The starting design is a 65-residue minibinder with two helices joined by a short loop, modelled against a killer suppression protein from Chloroflexota.

Target sequence: MDVYFASERLAKLLQTPRACTREFGPANAKWIPRRLDNLRFAANLHVMYSLPGGLHPLHGDRAETFAIKLQHGYRLIIAPADTPPPRKPDGGLDLEAIRSVTVLAVEDYHD

Starting design: MTISERIKEVKKRMKEVEKELKEAGEEIEEDPDNKELYIYLRILFYIYAILAEIKDKLKAKKAKQ

Modelled complex:
């Protein structure tokens, strides 16, 4: 899939191993690039359900965004890049038609 | 085979590749520096992308009939 980032600062942070180590620890400095590579190689968002870290829908004010697990309680937060996103006739997201995502954040669920 | 039967066969193969992606990913989580597992995972992604494209083309062809 095409992978975008919410800002240039976020893109630099997540793609700089030393900065990831400082911000998220040495384990996540290895796993963040691997999760990003999975996003880049996956044909569509549906495929991410089959991969480590999973694909976890968020709810409420964060509806239609997703979390992918990292290490130590961190998660990679993503959303469909298209606005409006592809939908099924029932109004739900069409994950097989979602072929571009935006990385929104890396978050610690303990916070 | 009919177009509908071809679509069903492609979906079945896609599900099989999804299972292989899950298993390869779990092996990588346990052995993260194994370059051969990473190469295998990328091959599985490539196979899945081809199957997804074939499914889309078959569905488009069926809609015209």
């Amino acid at each position: 899939m095409d992978v975008y980032f919410a800002s240039e600062r976020l893109a630099k942070l997540l793609q700089t191993p030393r900065a990831c180590t400082r911000e998220f620890g040495p384990a996540n400095a290895k796993w963040i690039p691997r999760r990003l590579d999975n996003l880049r190689f996956a044909a569509n968002l549906h495929v991410m359900y089959s991969l480590p870290g999973g694909l976890h829908p968020l709810h409420g004010d964060r509806a239609e965004t997703f979390a992918i697990k990292l290490q130590h309680g961190y998660r990679l937060i993503i959303a469909p890049a298209d606005t409006p996103p592809p939908r099924k006739p029932d109004g739900g997201l069409d994950l097989e038609a979602i072929r571009s995502v935006t990385v929104l954040a890396v978050e610690d669920y303990h916070d | 085979m009919t177009i509908s039967e071809r679509i069903k066969e492609v979906k079945k193969r896609m599900k099989e590749v999804e299972k292989e992606l899950k298993e390869a990913g779990e092996e990588i989580e346990e052995d993260p520096d194994n370059k051969e597992l990473y190469i295998y995972l990328r091959i599985l992604f490539y196979i899945y992308a081809i199957l997804a494209e074939i499914k889309d083309k078959l569905k488009a062809k069926k809609a015209k009939q």

The binder's second helix lays F45 against the target's N38, F41, A42 and L51, with Y48 beside target V47. Its first helix hydrogen-bonds to target H46 and S50, and the loop meets target W31 and R34. Salt bridges surround this patch, including binder K55 with target E96 and binder D56 with target R99.

Nothing here is measured in a lab: structures and outcomes alike are computed. Each step mutates the binder and is compared with the baseline, the best design so far.

Do E9→D, L21→I, K22→S and R42→K together make binding stronger, weaker or no different? Stronger, by prediction, and this becomes the baseline. In the first helix, I21 touches target S50 as well as L51, and S22 bonds to the backbone of target S50 through its hydroxyl, replacing a bond between backbones. Binder K42 keeps the salt bridge to target D37, binder L41 gains contact with target L51, and binder D9 has no steady partner. A closer fit here may explain the gain, though no single mutation can be credited.

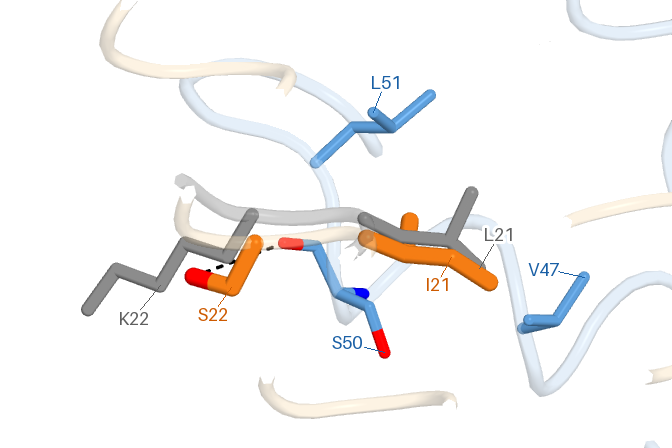
L21→I and K22→S near target V47, S50 and L51, with old side chains gray, new ones orange and target residues blue. These views use one predicted model apiece and draw its polar contacts as dashes; the text counts only contacts that most of the models share.

Is the combination V10→T, Y38→D, I43→N and K55→L beneficial, detrimental or neutral? Detrimental, in the model. Binder position 38 gives up its packing and hydrogen bond with target R34 and puts a negative charge near target D37. L55 cannot keep the salt bridge to target E96, while binder positions 10 and 43 make no steady contact either way. Lost pairing and charge repulsion could both contribute.

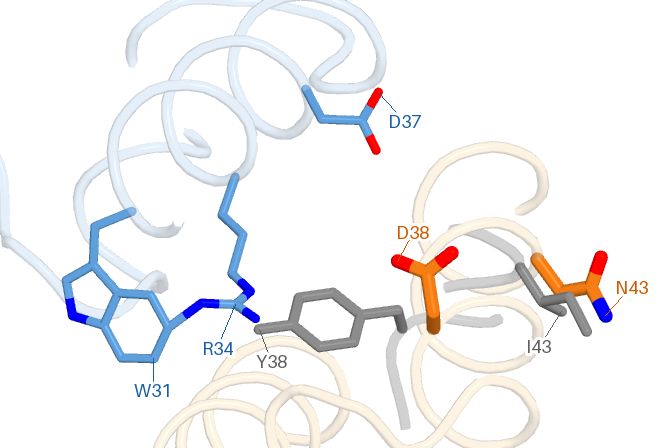
Y38→D and I43→N, with target W31, R34 and D37.

Is the variant with E18→M, S22→L, E26→R and Y48→R a stronger binder? No, it is predicted to be far weaker, and the model cannot place it reliably. The mutations remove the side chains that hydrogen-bond to target H46 and S50 and touch target P52, and put a charge where tyrosine meets target A43 and V47. Their separate effects are unknown.

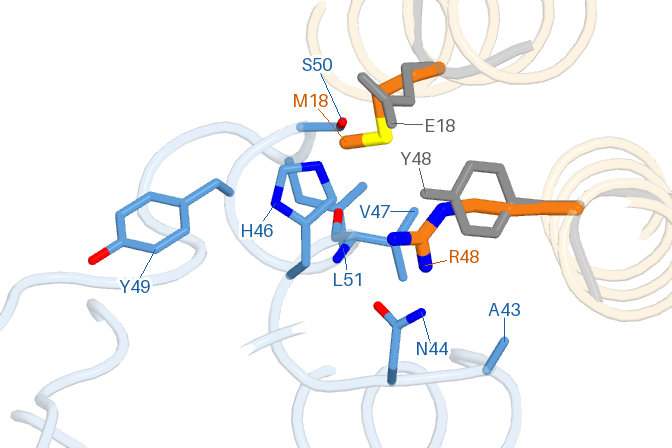
Y48→R and E18→M laid onto the earlier pose, near target A43, H46, V47 and S50.

What happens to binding with S22→E alone? It is expected to fall sharply. Glutamate still touches target S50, but the serine's side-chain hydrogen bond gives way to one between backbones. This suggests that the site suits a short hydroxyl, which can donate a bond to the target's backbone as a carboxylate cannot.

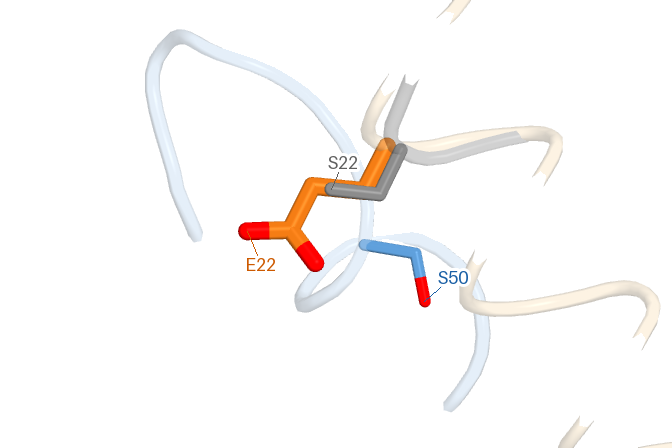
S22→E beside target S50.

Where do K15→Y, I28→T, K42→R and Y48→W leave binding: stronger, weaker or unchanged? Weaker, as computed. Binder W48 adds target N44 and H46 to the tyrosine's contacts, and binder R42 keeps the lysine's partners. Binder position 15 stays unengaged and position 28 still only grazes target W31. Binder Y38 loses its hydrogen bond to target R34, but the contacts give no clear cause for the decline.

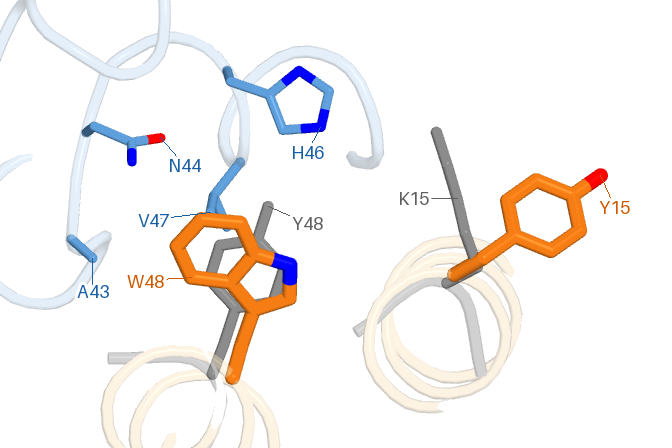
Y48→W and K15→Y, with target A43, N44, H46 and V47.

Which label fits A52→V: beneficial, detrimental or neutral? The prediction is beneficial, and the mutation joins the baseline. Alanine at this second-helix position has no steady partner, whereas valine reaches target A43. Its extra methyl groups probably fill a little space at the edge of the nonpolar patch.

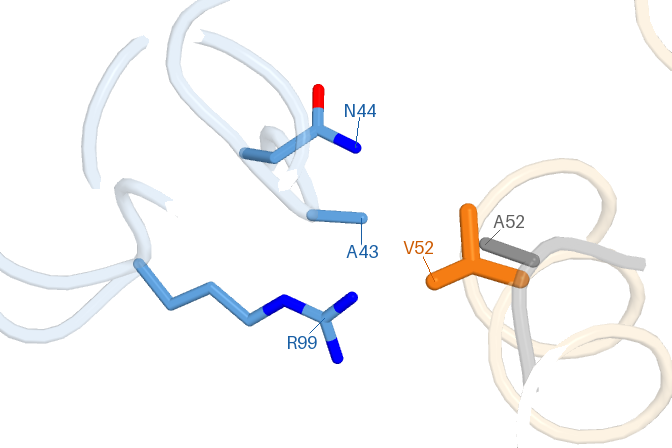
A52→V near target A43, N44 and R99.

Does K11→R make a stronger binder? No, it is predicted to bind about as well, so the baseline stands. Arginine reaches from the first helix to form a salt bridge with target E96 that lysine does not. Binder K55 already pairs with that glutamate, which may limit the value of another partner.

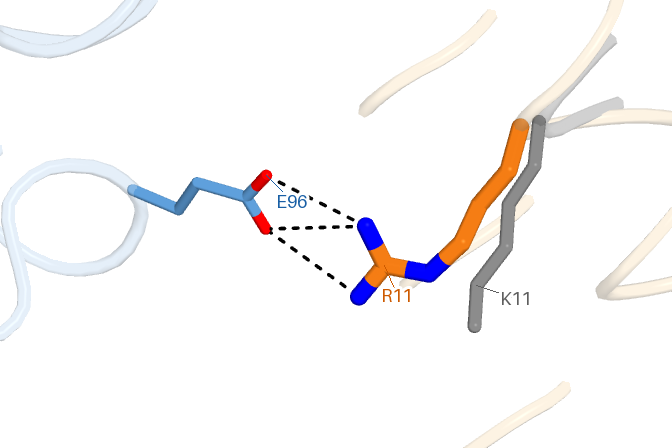
K11→R with target E96.

How does binding respond to Y48→L? It drops steeply in the model. Leucine still rests against target V47, but binder E18 loses its hydrogen bond to target H46 and binder V52 loses touch with target A43. The tyrosine may therefore support the fit of its neighbors in a way that a smaller side chain cannot.

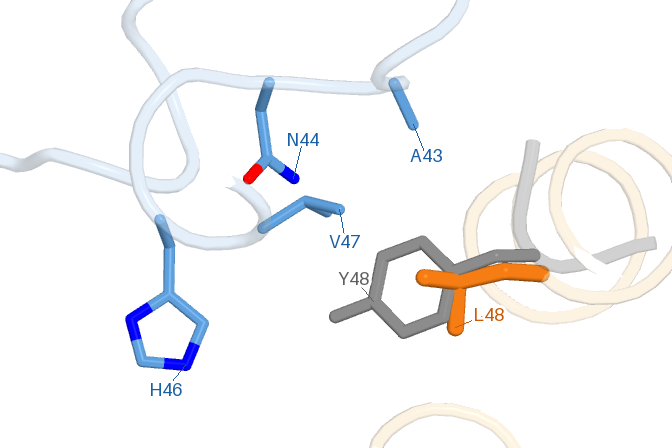
Y48→L near target A43, N44, H46 and V47.

With I21→M, Y38→I, K42→E and F45→T, is binding stronger, weaker or the same? Much weaker, by prediction. Of the phenylalanine's broad contact across the target, T45 retains only F41. Binder E42 loses the salt bridge to target D37, binder I38 hardly reaches target R34, and binder S22 loses its side-chain bond. Although binder M21 gains target V47, that seems little compensation for a hollowed-out center.

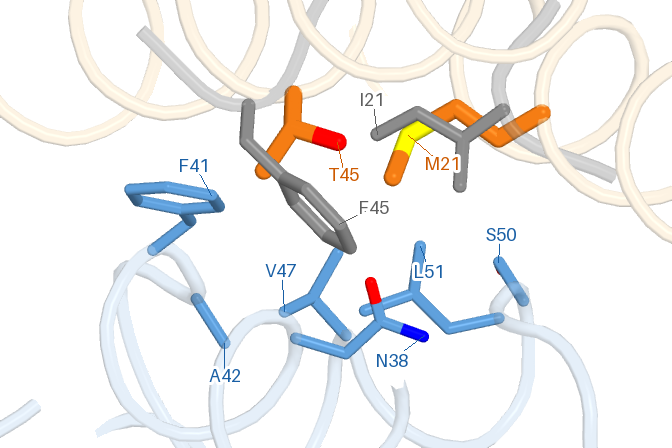
F45→T and I21→M near target N38, F41, A42, V47 and L51.

Does I50→T count as beneficial, detrimental or neutral? Neutral, as computed, and it is not kept. Neither side chain at this second-helix position has a steady target contact. Binder V52 slips away from target A43 at no evident cost, so that contact may not be the whole explanation for valine's benefit.

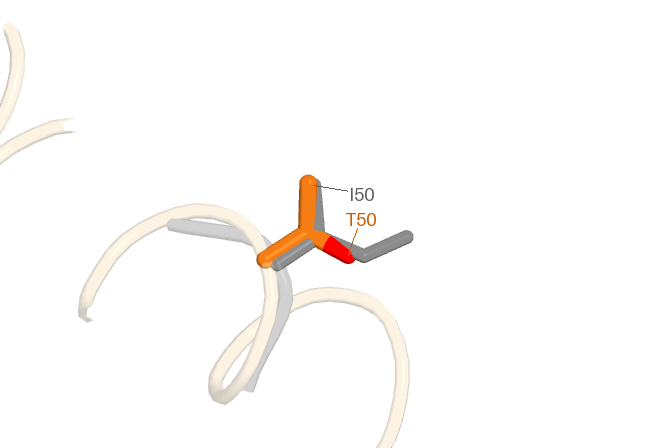
I50→T, with no target residue close enough to draw.

Do E26→D, E29→G, F45→M and A49→T yield a stronger binder? No, the model gives a far weaker one, in a different pose. Glycine abandons the contacts with target W31, R35 and P52, and methionine misses target V47 and L51. Binder D26 now pairs with target R34 and binder T49 meets target A43 and V47, but these gains may simply reflect the shifted position.

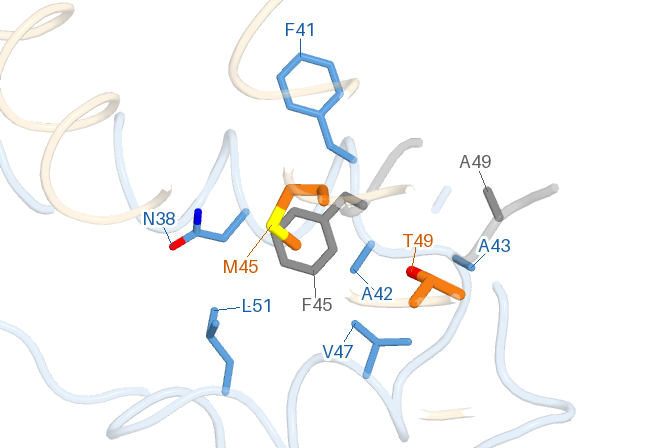
F45→M and A49→T near target F41, A42, A43, V47 and L51.

What becomes of binding with E29→Y, P32→E, Y48→F and V52→I? It is expected to fall a long way, with no dependable pose to inspect. In the baseline, binder E29 and P32 both lie against target W31, Y48 meets target V47, and V52 meets target A43. Losing the proline could reshape the loop, but the other mutations may matter as much.

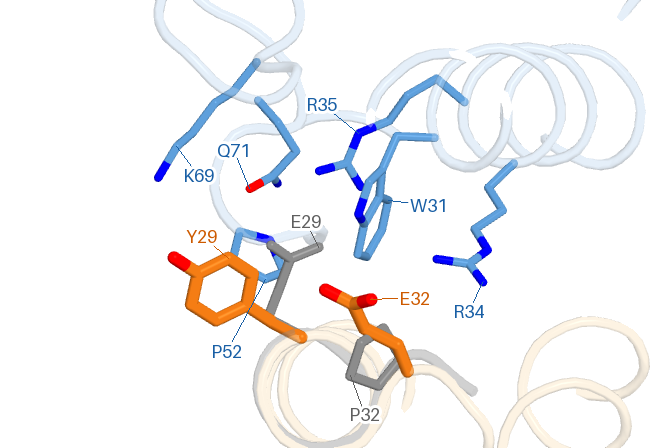
E29→Y and P32→E laid onto the earlier pose, near target W31, R34, R35 and P52.

Are E18→K, I28→T, V52→P and K55→R sorted as stronger, weaker or unchanged? Far weaker, by prediction, and the placement is uncertain. Lysine reverses the charge facing target H46, and proline tends to disrupt a helix, here beside target A43. Either could do harm, though the milder changes near target W31 and E96 cannot be cleared.

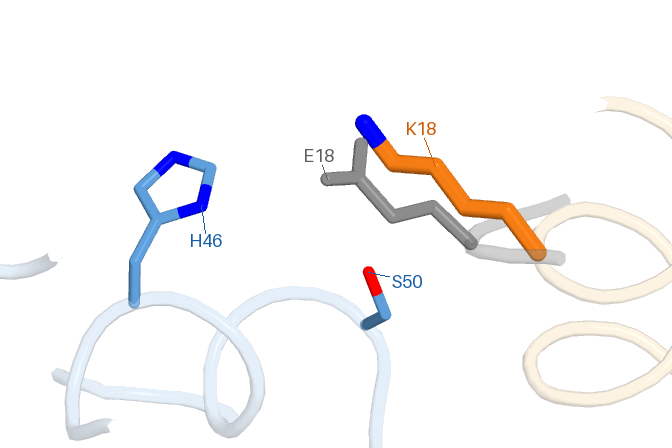
E18→K near target H46 and S50.

Is the set E18→F, S22→A, Y38→E and F45→G beneficial, detrimental or neutral? Strongly detrimental in the model, which finds no convincing arrangement. The side chains bonding to target H46 and S50 are gone, as are the rings against target R34 and the central patch around target F41. Glycine also favors helices poorly, so several causes are plausible.

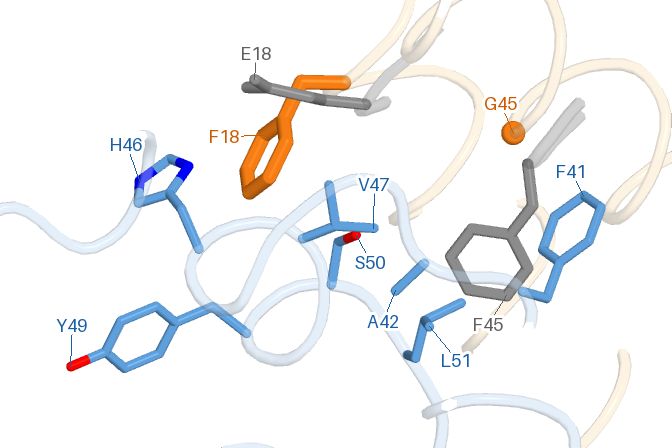
F45→G and E18→F near target F41, A42, H46, V47 and L51.

Is the variant carrying I21→L, S22→K, K42→R and V52→A stronger? No, it is predicted to be far weaker. These reversions leave only E9→D to distinguish it from the start. It loses the packing and side-chain bond at target S50, the salt bridge to target D37, the contact with target A43, and binder L41's contact with target L51. The restored positions evidently matter as a group.

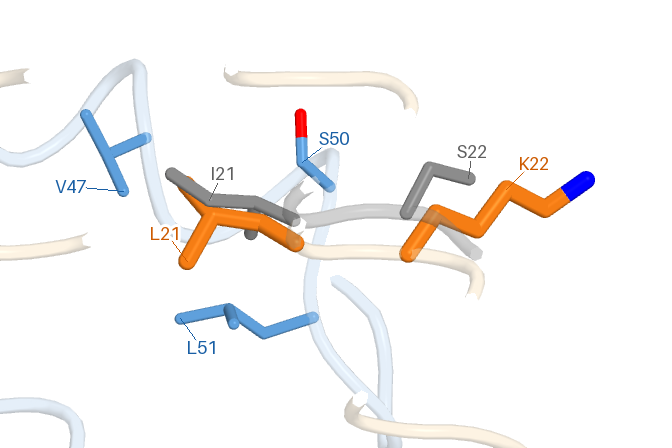
I21→L and S22→K near target V47, S50 and L51.

What happens to binding with K11→R, E30→A, Y38→D and K64→A? It is expected to rise, and this variant becomes the baseline. Binder R11 pairs with target E96, and binder D38 trades tyrosine's packing for a salt bridge to target R34. Binder D33 switches from R34 to target K30, binder E29 gains target K69, and binder I28 settles against target R34. Neither alanine makes steady contact.

Better charge pairing around the loop is a plausible cause, but remains unproven. K11→R is neutral alone, and Y38→D also appears in an earlier, weaker combination, where it lies near target D37 instead.

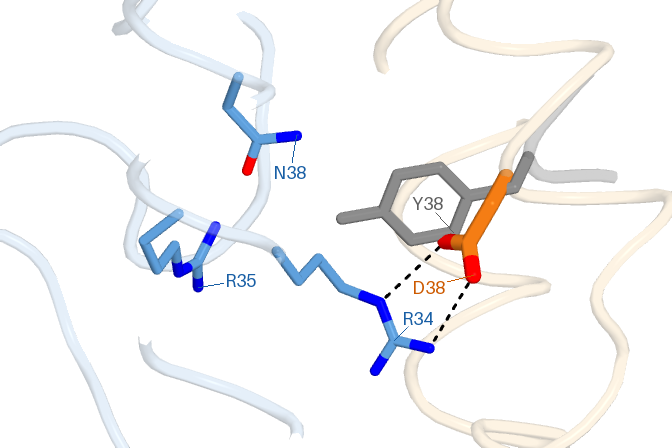
Y38→D near target R34, R35 and N38.

Does E29→L strengthen binding, weaken it or leave it alone? The prediction is about the same, so glutamate stays. Leucine keeps the packing against target W31 and P52 while giving up the salt bridges to target R35 and K69. Those bridges appear dispensable when a nonpolar side chain covers the same surface.

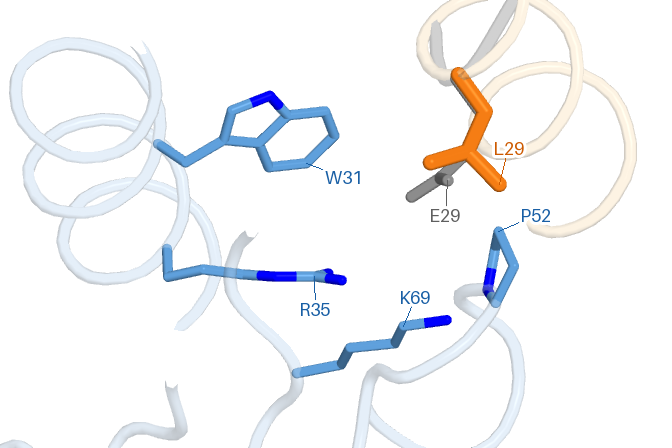
E29→L near target W31, R35, P52 and K69.

The best design overall combines E9→D, K11→R, L21→I, K22→S, E30→A, Y38→D, R42→K, A52→V and K64→A. It is predicted to bind far better than the start, with a confidently modelled interface.

Final design: MTISERIKDVRKRMKEVEKEISEAGEEIEADPDNKELDIYLKILFYIYAILVEIKDKLKAKKAAQ

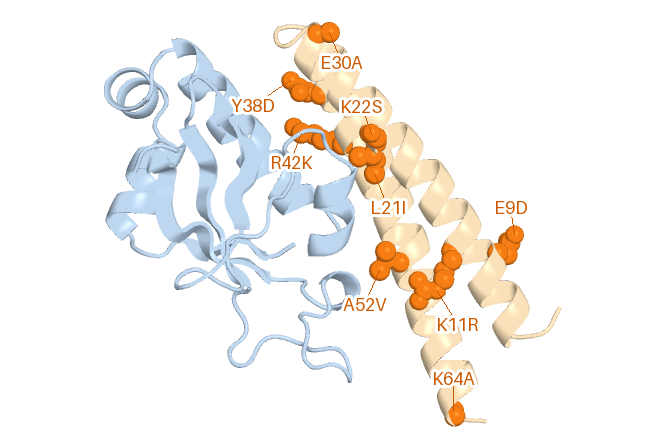
The final complex, with the target pale blue, the binder pale orange and side chains that differ from the start as orange spheres.

The predictions favor a binder that covers the target's F41, A42, A43, V47 and L51 with well-fitted, largely nonpolar side chains. Single mutations support Y48 over leucine, V52 over alanine, and S22 over glutamate beside target S50. Binder F45 at the center, I21 beside it and E18 facing target H46 also look worth keeping, though that evidence comes from combined mutations.

Around the rim, the favored design offers acidic residues to target K30, R34 and R99 and basic ones to target D37 and E96, while binder position 29 accepts glutamate or leucine against target W31 and P52. Extra salt bridges do not reliably help. The predictions argue against shrinking the central aromatic residues, lengthening the side chain at binder position 22, or bringing a negative charge close to target D37.